Researcher: A helix-borne tryptophan marks this site on our target, a Nudix hydrolase domain-containing protein from Bacillales.

Target sequence: MINTNYARSRDSAGFVLFDDQDRVLLVHQTYGEKKWHIPGGIQEDTESAWDTALRECKEEINIDIDPAKIILSGMYFLPHRNAYVFIFKALEWHGTPIPDGIEIDEVRFFDVNELPTPIENFVVERIRDAKEMISPSVFFKNHHLNDFKIIK

Starting 67-residue minibinder: SEDDEDETEEELAERMEREFPGAIAAFKRNAALFLRTSKPALRAILLAQFEEQERQLRESFERLMRQ

Folding the sequences together gives this model.
Amino acid sequence: MINTNYARSRDSAGFVLFDDQDRVLLVHQTYGEKKWHIPGGIQEDTESAWDTALRECKEEINIDIDPAKIILSGMYFLPHRNAYVFIFKALEWHGTPIPDGIEIDEVRFFDVNELPTPIENFVVERIRDAKEMISPSVFFKNHHLNDFKIIK
Amino acid sequence: SEDDEDETEEELAERMEREFPGAIAAFKRNAALFLRTSKPALRAILLAQFEEQERQLRESFERLMRQ
């Protein structure tokens, strides 16, 4: 048991998708501060983080990914939520992304040097981690509250 | 004194030593669950991937601790 005296939040998972020009796929959220983000979401009971990422990718952008074509890019600990974030990279994927029209109103590919705003600092970091993956490939990082700054 | 929100290097190292076993456990738990629910044809591939990724995660931690 982690001795944090804080309520544990659910873990979450997301996918970093690159096209053949090494542009990253981001989704535009319709809620909160309407940020650009990696597709993903909160882990549900009884599913693995892999299942979470696959389910959210299908739900948010209508993309199916072959489970054999997935690698873990990084694990990130959120001390303020006492939770882990699993970020996966798809080695291969197919189809045309379509936003769900409810939580996501836009899906686009961006050059990693020309990322959109608003976007949180930790999203930019997770994109860079996935793009620069080398062996060993998994990053373990703490994301403190200062890492949640929104770039506008 | 007024505590700031940043950890010292020594405090960070101690936190990392506490937190890494939890991260490894979370990785292994999730990997095992996904493996168990995956199609039989995928299990050998996934198992090999998970063993390599666990090895890499442990190496990443060991490098961090040597800083």
């Amino acid at each position: 048991m982690i001795n944090t005296n804080y309520a544990r939040s659910r873990d979450s998972a997301g996918f970093v998708l690159f096209d053949d020009q090494d542009r990253v796929l981001l989704v535009h959220q319709t809620y909160g501060e309407k940020k650009w983000h990696i597709p993903g979401g909160i882990q549900e009971d009884t599913e693995s983080a892999w299942d979470t990422a696959l389910r959210e990718c299908k739900e948010e952008i209508n993309i199916d990914i072959d489970p054999a074509k997935i690698i873990l890019s990084g694990m990130y600990f959120l001390p303020h939520r006492n939770a882990y974030v699993f970020i996966f990279k798809a080695l291969e994927w197919h189809g045309t992304p379509i936003p769900d029209g409810i939580e996501i109103d836009e899906v686009r590919f961006f050059d990693v040097n020309e990322l959109p705003t608003p976007i949180e600092n930790f999203v930019v970091e997770r994109i860079r981690d996935a793009k620069e993956m080398i062996s060993p490939s998994v990053f373990f990082k703490n994301h403190h509250l200062n890492d949640f700054k929104i770039i506008k | 004194s007024e505590d700031d929100e940043d950890e010292t290097e020594e405090e960070l190292a101690e936190r990392m030593e506490r937190e890494f076993p939890g991260a490894i456990a979370a990785f292994k738990r999730n990997a095992a669950l996904f493996l168990r629910t995956s199609k039989p044809a995928l299990r050998a591939i996934l198992l090999a991937q998970f063993e390599e990724q666990e090895r890499q995660l442990r190496e990443s931690f060991e490098r961090l601790m040597r800083q």

Modeller: That tryptophan, W50, meets binder F27, N30, A31 and F34 on helix 2, and binder F50 on helix 3. Every structure and outcome here is a computed prediction, not a measurement. Mutated residues are always the binder's, and their contact partners the target's.

Researcher: P21 has no steady contact, and T37 grazes target D51. With P21M/T37K, is binding tightened or loosened?

Modeller: Tightened, by the prediction, so both carry forward. K37 forms a salt bridge with D51 and hydrogen-bonds to T46's backbone. M21 finds no steady partner, though neither mutation is tested alone.

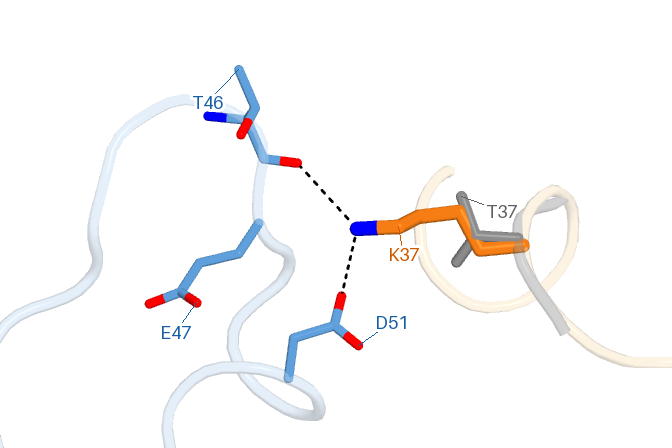
T37K near T46, E47 and D51, with the old side chain gray, the new orange and target residues blue. The close-ups each come from a single predicted structure, whose polar contacts are dashed; only those that persist from model to model count as bonds in the text.

Researcher: A26 grazes Y84, R29 sits near like-charged R8, L33 touches E47 and S48, and F34 covers W50, D51, L54 and P67. A26G/R29K/L33K/F34I: gain, loss, or wash?

Modeller: A large predicted loss, with no reliable placement. Glycine may weaken the helix while isoleucine covers less surface.

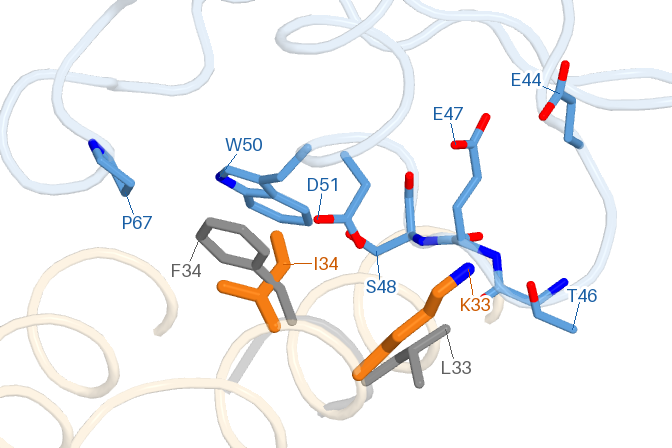
F34I and L33K overlaid on the earlier pose, near target E47, S48 and W50.

Researcher: F27 contacts W50, L72 and M75, L33 meets E47 and S48, E52 grazes P136, and M16 lacks steady contact. True or false: M16F/F27L/L33Y/E52R binds less tightly than the best design so far.

Modeller: True, far less tightly as modelled. F16 gains F140 and Y33 gains T46, but L27 keeps only W50, perhaps leaving a hydrophobic patch uncovered.

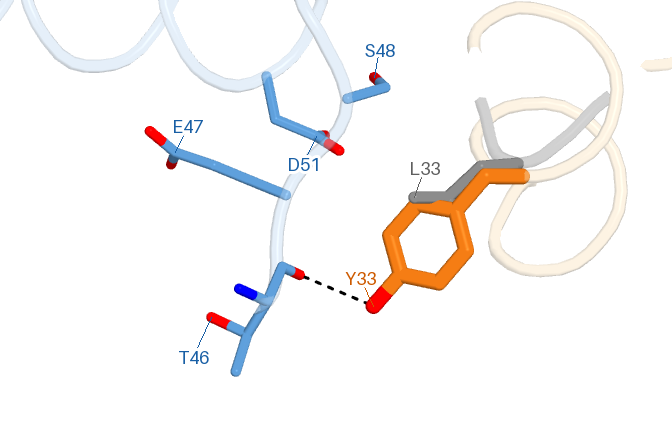
L33Y beside target T46, E47 and S48.

Researcher: L46 brushes P67, and Q56 hydrogen-bonds to the backbone of P136, S137 and V138. Could L46F/Q56S give a tighter hold?

Modeller: No, the predicted hold stays similar, so neither is kept. F46 rests against P67 and A68, while S56 bonds only to V138. The changes may cancel.

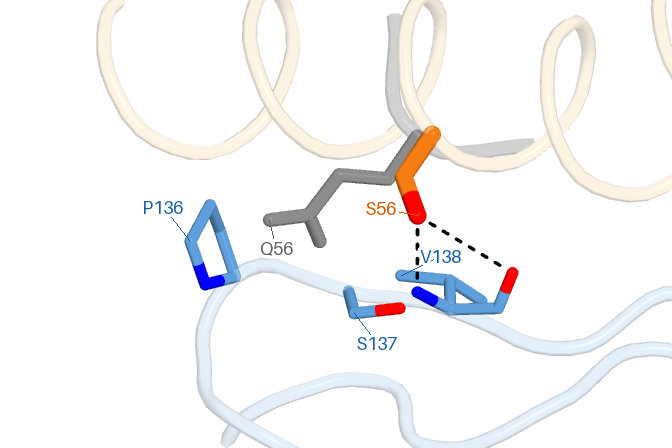
Q56S beside target P136, S137 and V138.

Researcher: F34 covers the W50 patch, and L57 touches M75 and V138. Would F34N/L57M be an upgrade?

Modeller: No, a large predicted downgrade. N34 retains only W50, and M57 moves to P136. Lost nonpolar packing at either position could be responsible.

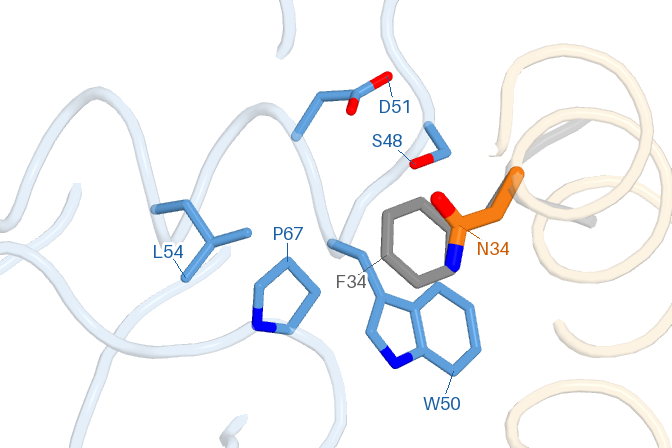
F34N near target W50, D51, L54 and P67.

Researcher: N30 hydrogen-bonds to Q43 and A49's backbone, Q49 grazes A68 and I70, F61 touches F140, and M16 has no steady partner. Rate M16N/N30I/Q49V/F61E: helps, hurts, or neutral?

Modeller: Hurts badly in the prediction, leaving the binding geometry uncertain. Isoleucine's side chain cannot hydrogen-bond, and glutamate probably suits the target's aromatic F140 poorly.

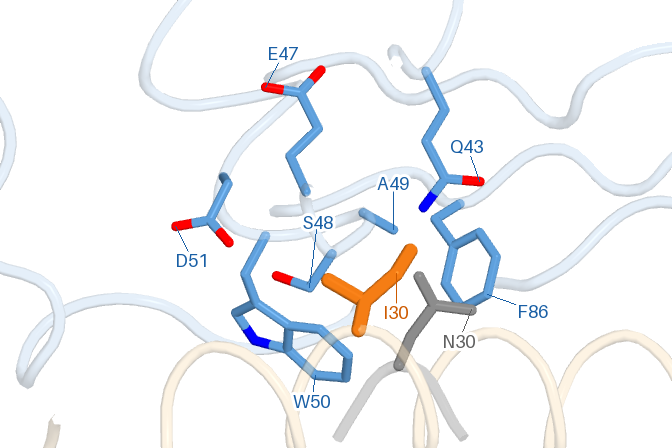
N30I overlaid on the earlier pose, near target Q43, A49 and W50.

Researcher: A23 touches M75, Y84 and F140, F34 covers W50, Q49 grazes A68, and L57 meets M75 and V138. Does A23F/F34T/Q49T/L57M tighten or loosen binding?

Modeller: Tightens it, as modelled, and all four carry forward. The binder shifts, with F23 spanning M75, Y76, F77, Y84, F140 and K141. T34 hydrogen-bonds to S48 while still touching W50, T49 meets I71, and M57 lies against V138 and F140. Filling the aromatic patch plausibly helps, but no mutation can be credited alone.

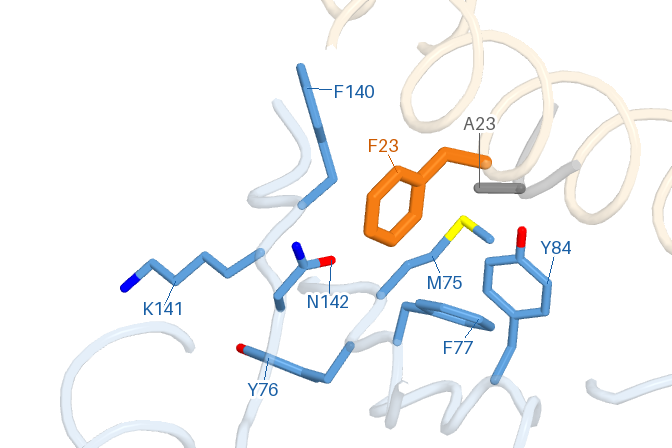
A23F among target M75, F77, Y84 and F140.

Researcher: F20 touches F140, and Q53 lies against I71 while hydrogen-bonding to the backbone of L72 and P136. F20M/Q53N: gain, loss, or wash?

Modeller: A large computed loss. M20 loses steady contact and N53 merely brushes V138. Asparagine, one carbon shorter, probably cannot bridge those backbone segments.

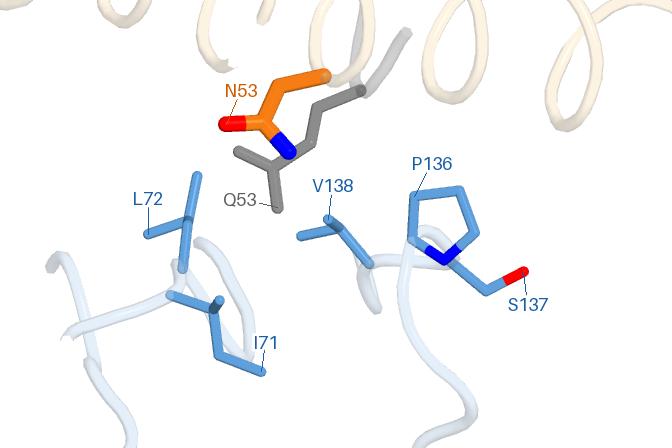
Q53N near target I71, L72, P136 and V138.

Researcher: A26 sits against Y84, and M57 against V138 and F140. True or false: A26F/M57L binds less tightly than the best design so far.

Modeller: True, predicted binding is far weaker, with no dependable pose. A ring at 26 may crowd the target.

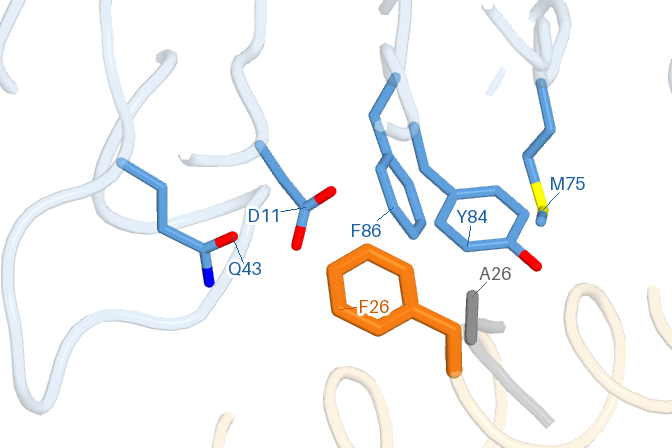
A26F near target M75, Y84 and F86.

Researcher: F23 fills the aromatic patch, N30 bonds to Q43, F50 touches W50, and L47 lacks steady contact. Could F23T/N30F/L47A/F50K tighten the hold?

Modeller: No, the expected hold is far looser and the placement unclear. Removing the ring at 23 and putting a charge beside target W50 could both cost hydrophobic packing.

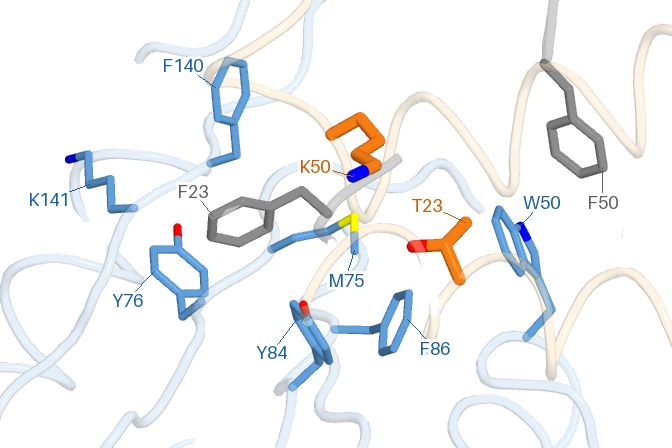
F23T and F50K overlaid on the earlier pose, near target W50, Y84 and F140.

Researcher: E19 hydrogen-bonds to N142, while T34 bonds to S48 and touches W50. Would swapping in E19K/T34S be an upgrade?

Modeller: No, a steep predicted downgrade, without a trustworthy pose. Lysine cannot accept hydrogen bonds as glutamate does, and serine lacks threonine's methyl group. Either might matter.

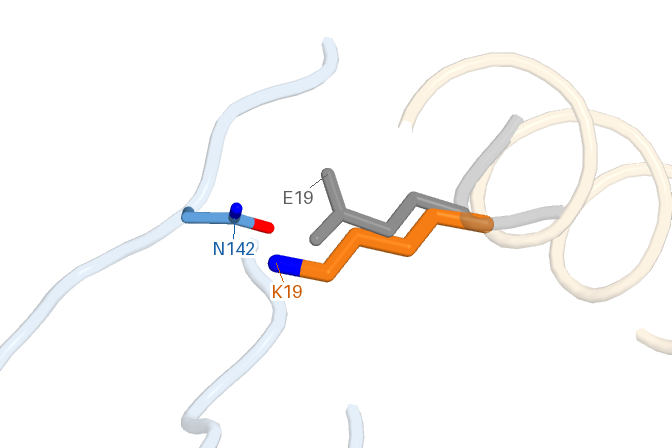
E19K overlaid on the earlier pose, near target N142.

Researcher: E19 bonds to N142 and G22's backbone to Y84, while E52 touches P136 and F61 grazes F140. Rate E19H/G22I/E52F/F61L: helps, hurts, or neutral?

Modeller: Hurts greatly, as computed. H19 meets F77, F52 keeps P136, and L61 has no steady partner. Both hydrogen bonds disappear, and isoleucine's bulk may prevent a close approach to target Y84.

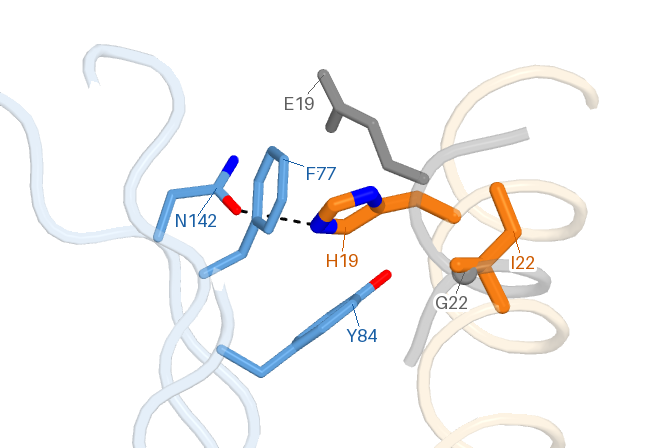
E19H and G22I near target F77, Y84 and N142.

Researcher: A26 touches Y84, and K37 bonds to D51 and T46. With A26L/K37L, is binding tightened or loosened?

Modeller: Greatly loosened in the prediction, with no convincing placement. Leucine cannot form the salt bridge, and position 26 may again be too crowded.

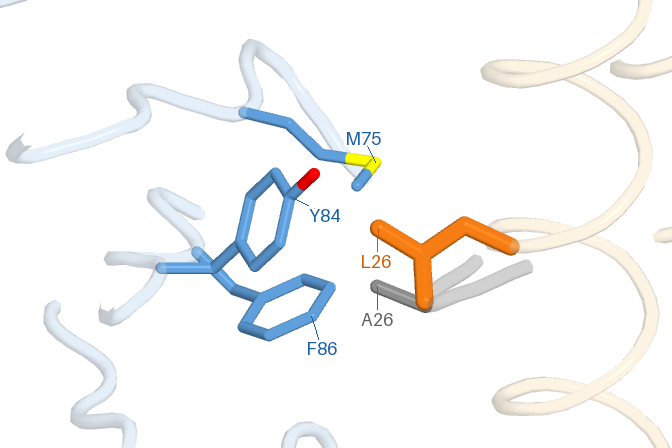
A26L near target M75, Y84 and F86.

Researcher: D4 and L12 lack steady contacts, F23 occupies the aromatic patch, and N30 bonds to Q43 and A49. D4F/L12R/F23Y/N30F: gain, loss, or wash?

Modeller: A predicted wash, so this mutant is not kept. Y23 preserves the packing and adds hydrogen bonds to F77, K141 and N142. F30 loses its polar bonds but contacts A49, W50, F86 and F88. Gains may offset losses, while F4 and R12 remain unengaged.

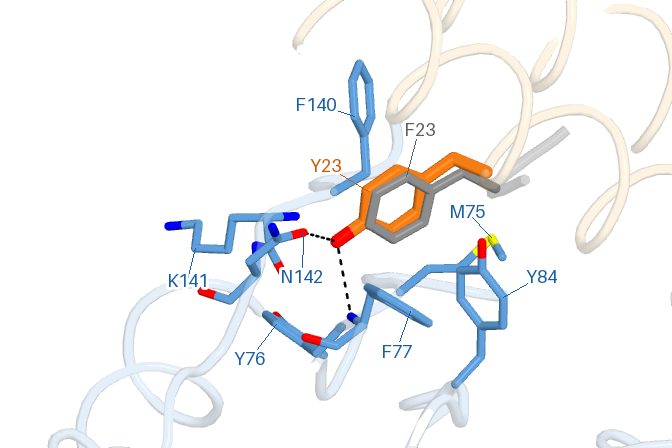
F23Y among target F77, Y84, K141 and N142.

Researcher: Q56 touches P136 and bonds to S137's backbone, and M57 meets V138 and F140. True or false: Q56H/M57F binds less tightly than the best design so far.

Modeller: True, as modelled. H56 bonds to V138's backbone instead and F57 adds M75, while binder L33 loses E47. These contacts don't clearly explain the decline.

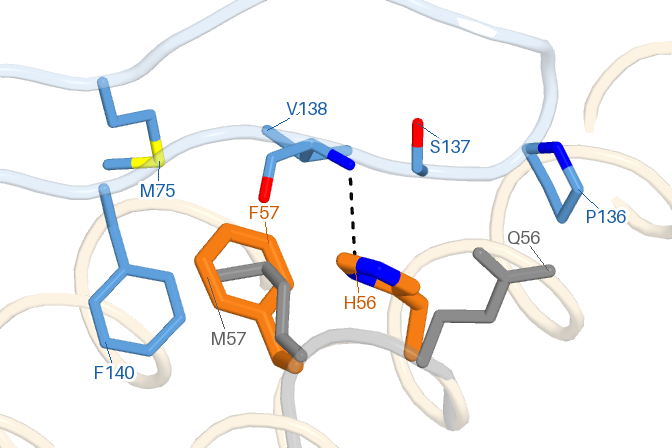
M57F and Q56H near target M75, S137, V138 and F140.

Researcher: N30 bonds to Q43 and A49, and M57 rests on V138 and F140. Could N30Q/M57W give a tighter hold?

Modeller: No, a much looser predicted hold. Q30 adds a hydrogen bond to D11, and W57 reaches L72 and P136. However, binder L33, T34 and L42 lose contacts, suggesting that the larger side chains disturb the surrounding fit.

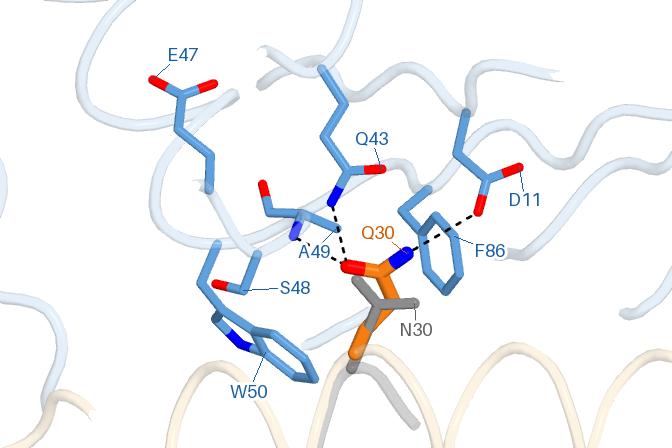
N30Q near target D11, Q43, A49 and W50.

Researcher: F27 contacts W50, L72 and M75, A31 grazes W50, and E52 and Q56 touch P136. Would F27Y/A31P/E52D/Q56E be an upgrade?

Modeller: No, a severe computed downgrade, with the pose unresolved. Proline probably disrupts helix 2, and tyrosine may bury a hydroxyl among nonpolar groups.

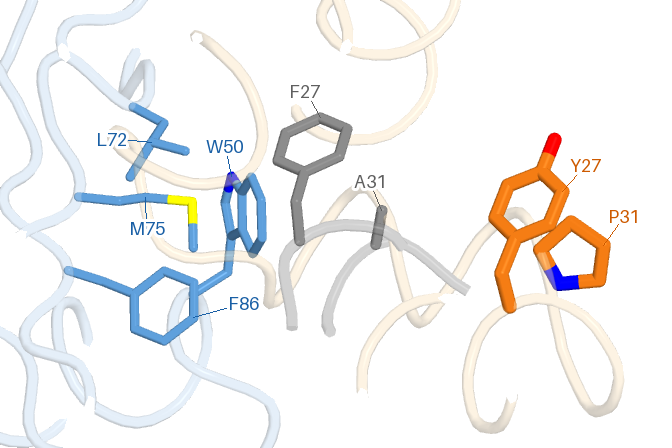
F27Y and A31P overlaid on the earlier pose, near target W50, L72 and M75.

Researcher: F20 and F23 share F140, N30 nestles against W50, and L46 brushes P67. Rate F20W/F23D/N30W/L46Y: helps, hurts, or neutral?

Modeller: Hurts sharply in the prediction, and no credible arrangement emerges. Burying aspartate in the aromatic patch is probably costly, and the larger rings may not fit.

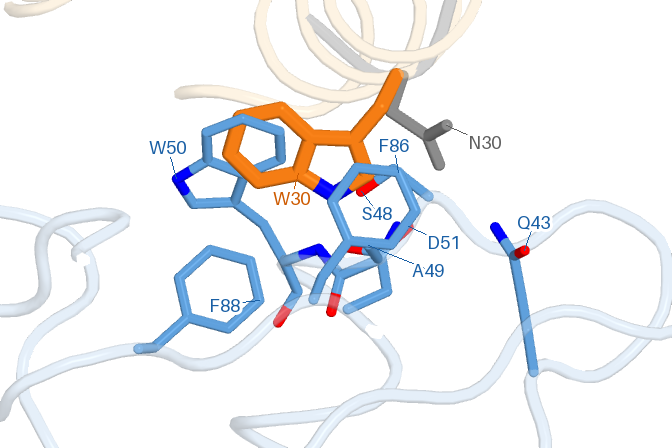
N30W overlaid on the earlier pose, near target Q43, W50 and F86.

Researcher: F50 touches W50, and M57 touches V138 and F140. With F50Y/M57I, is binding tightened or loosened?

Modeller: Loosened, by the prediction. Both replacements keep their partners, but binder T49 loses I71 and binder Q56 loses S137, so helix 3 may sit less snugly.

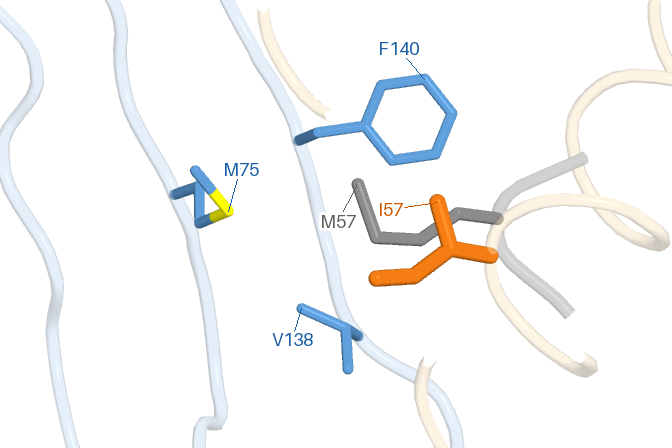
M57I near target M75, V138 and F140.

Researcher: Which design comes out best overall?

Modeller: The one carrying P21M/A23F/F34T/T37K/Q49T/L57M. It is predicted to bind far better than the start, with a confidently modelled interface.

Its sequence: SEDDEDETEEELAERMEREFMGFIAAFKRNAALTLRKSKPALRAILLATFEEQERQMRESFERLMRQ

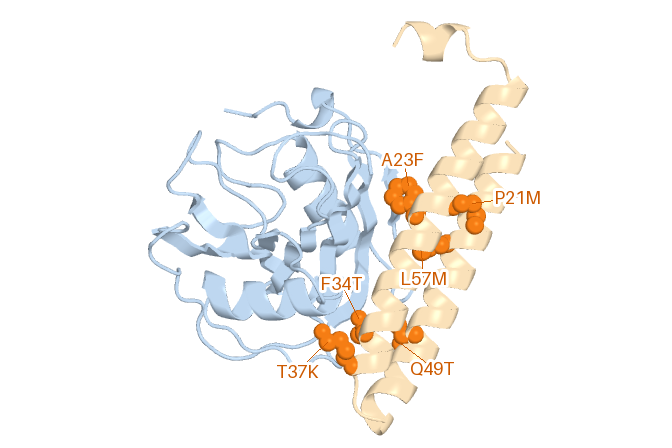
The final complex, with the target pale blue, the binder pale orange and side chains that differ from the start as orange spheres.

Researcher: What does this target want from a binder?

Modeller: The mutations come in groups, so individual preferences are inferences. On helix 2, the predictions favor phenylalanine or possibly tyrosine at 23 in the target's aromatic patch, flanked by binder F20 and F27, with small residues at 22 and 26. They favor polar partners nearby: glutamate at 19 for target N142, threonine at 34 for S48, and lysine at 37 for D51. Asparagine suits 30, although phenylalanine is tolerated in one combination.

On helix 3, they favor threonine at 49 against target I71, phenylalanine at 50 against W50, glutamines at 53 and 56 to reach the target's backbone, and flexible methionine at 57. They disfavor bulk at 22 or 26, charge at 23 or 50, proline within helix 2, and larger side chains that gain contacts at their neighbours' expense.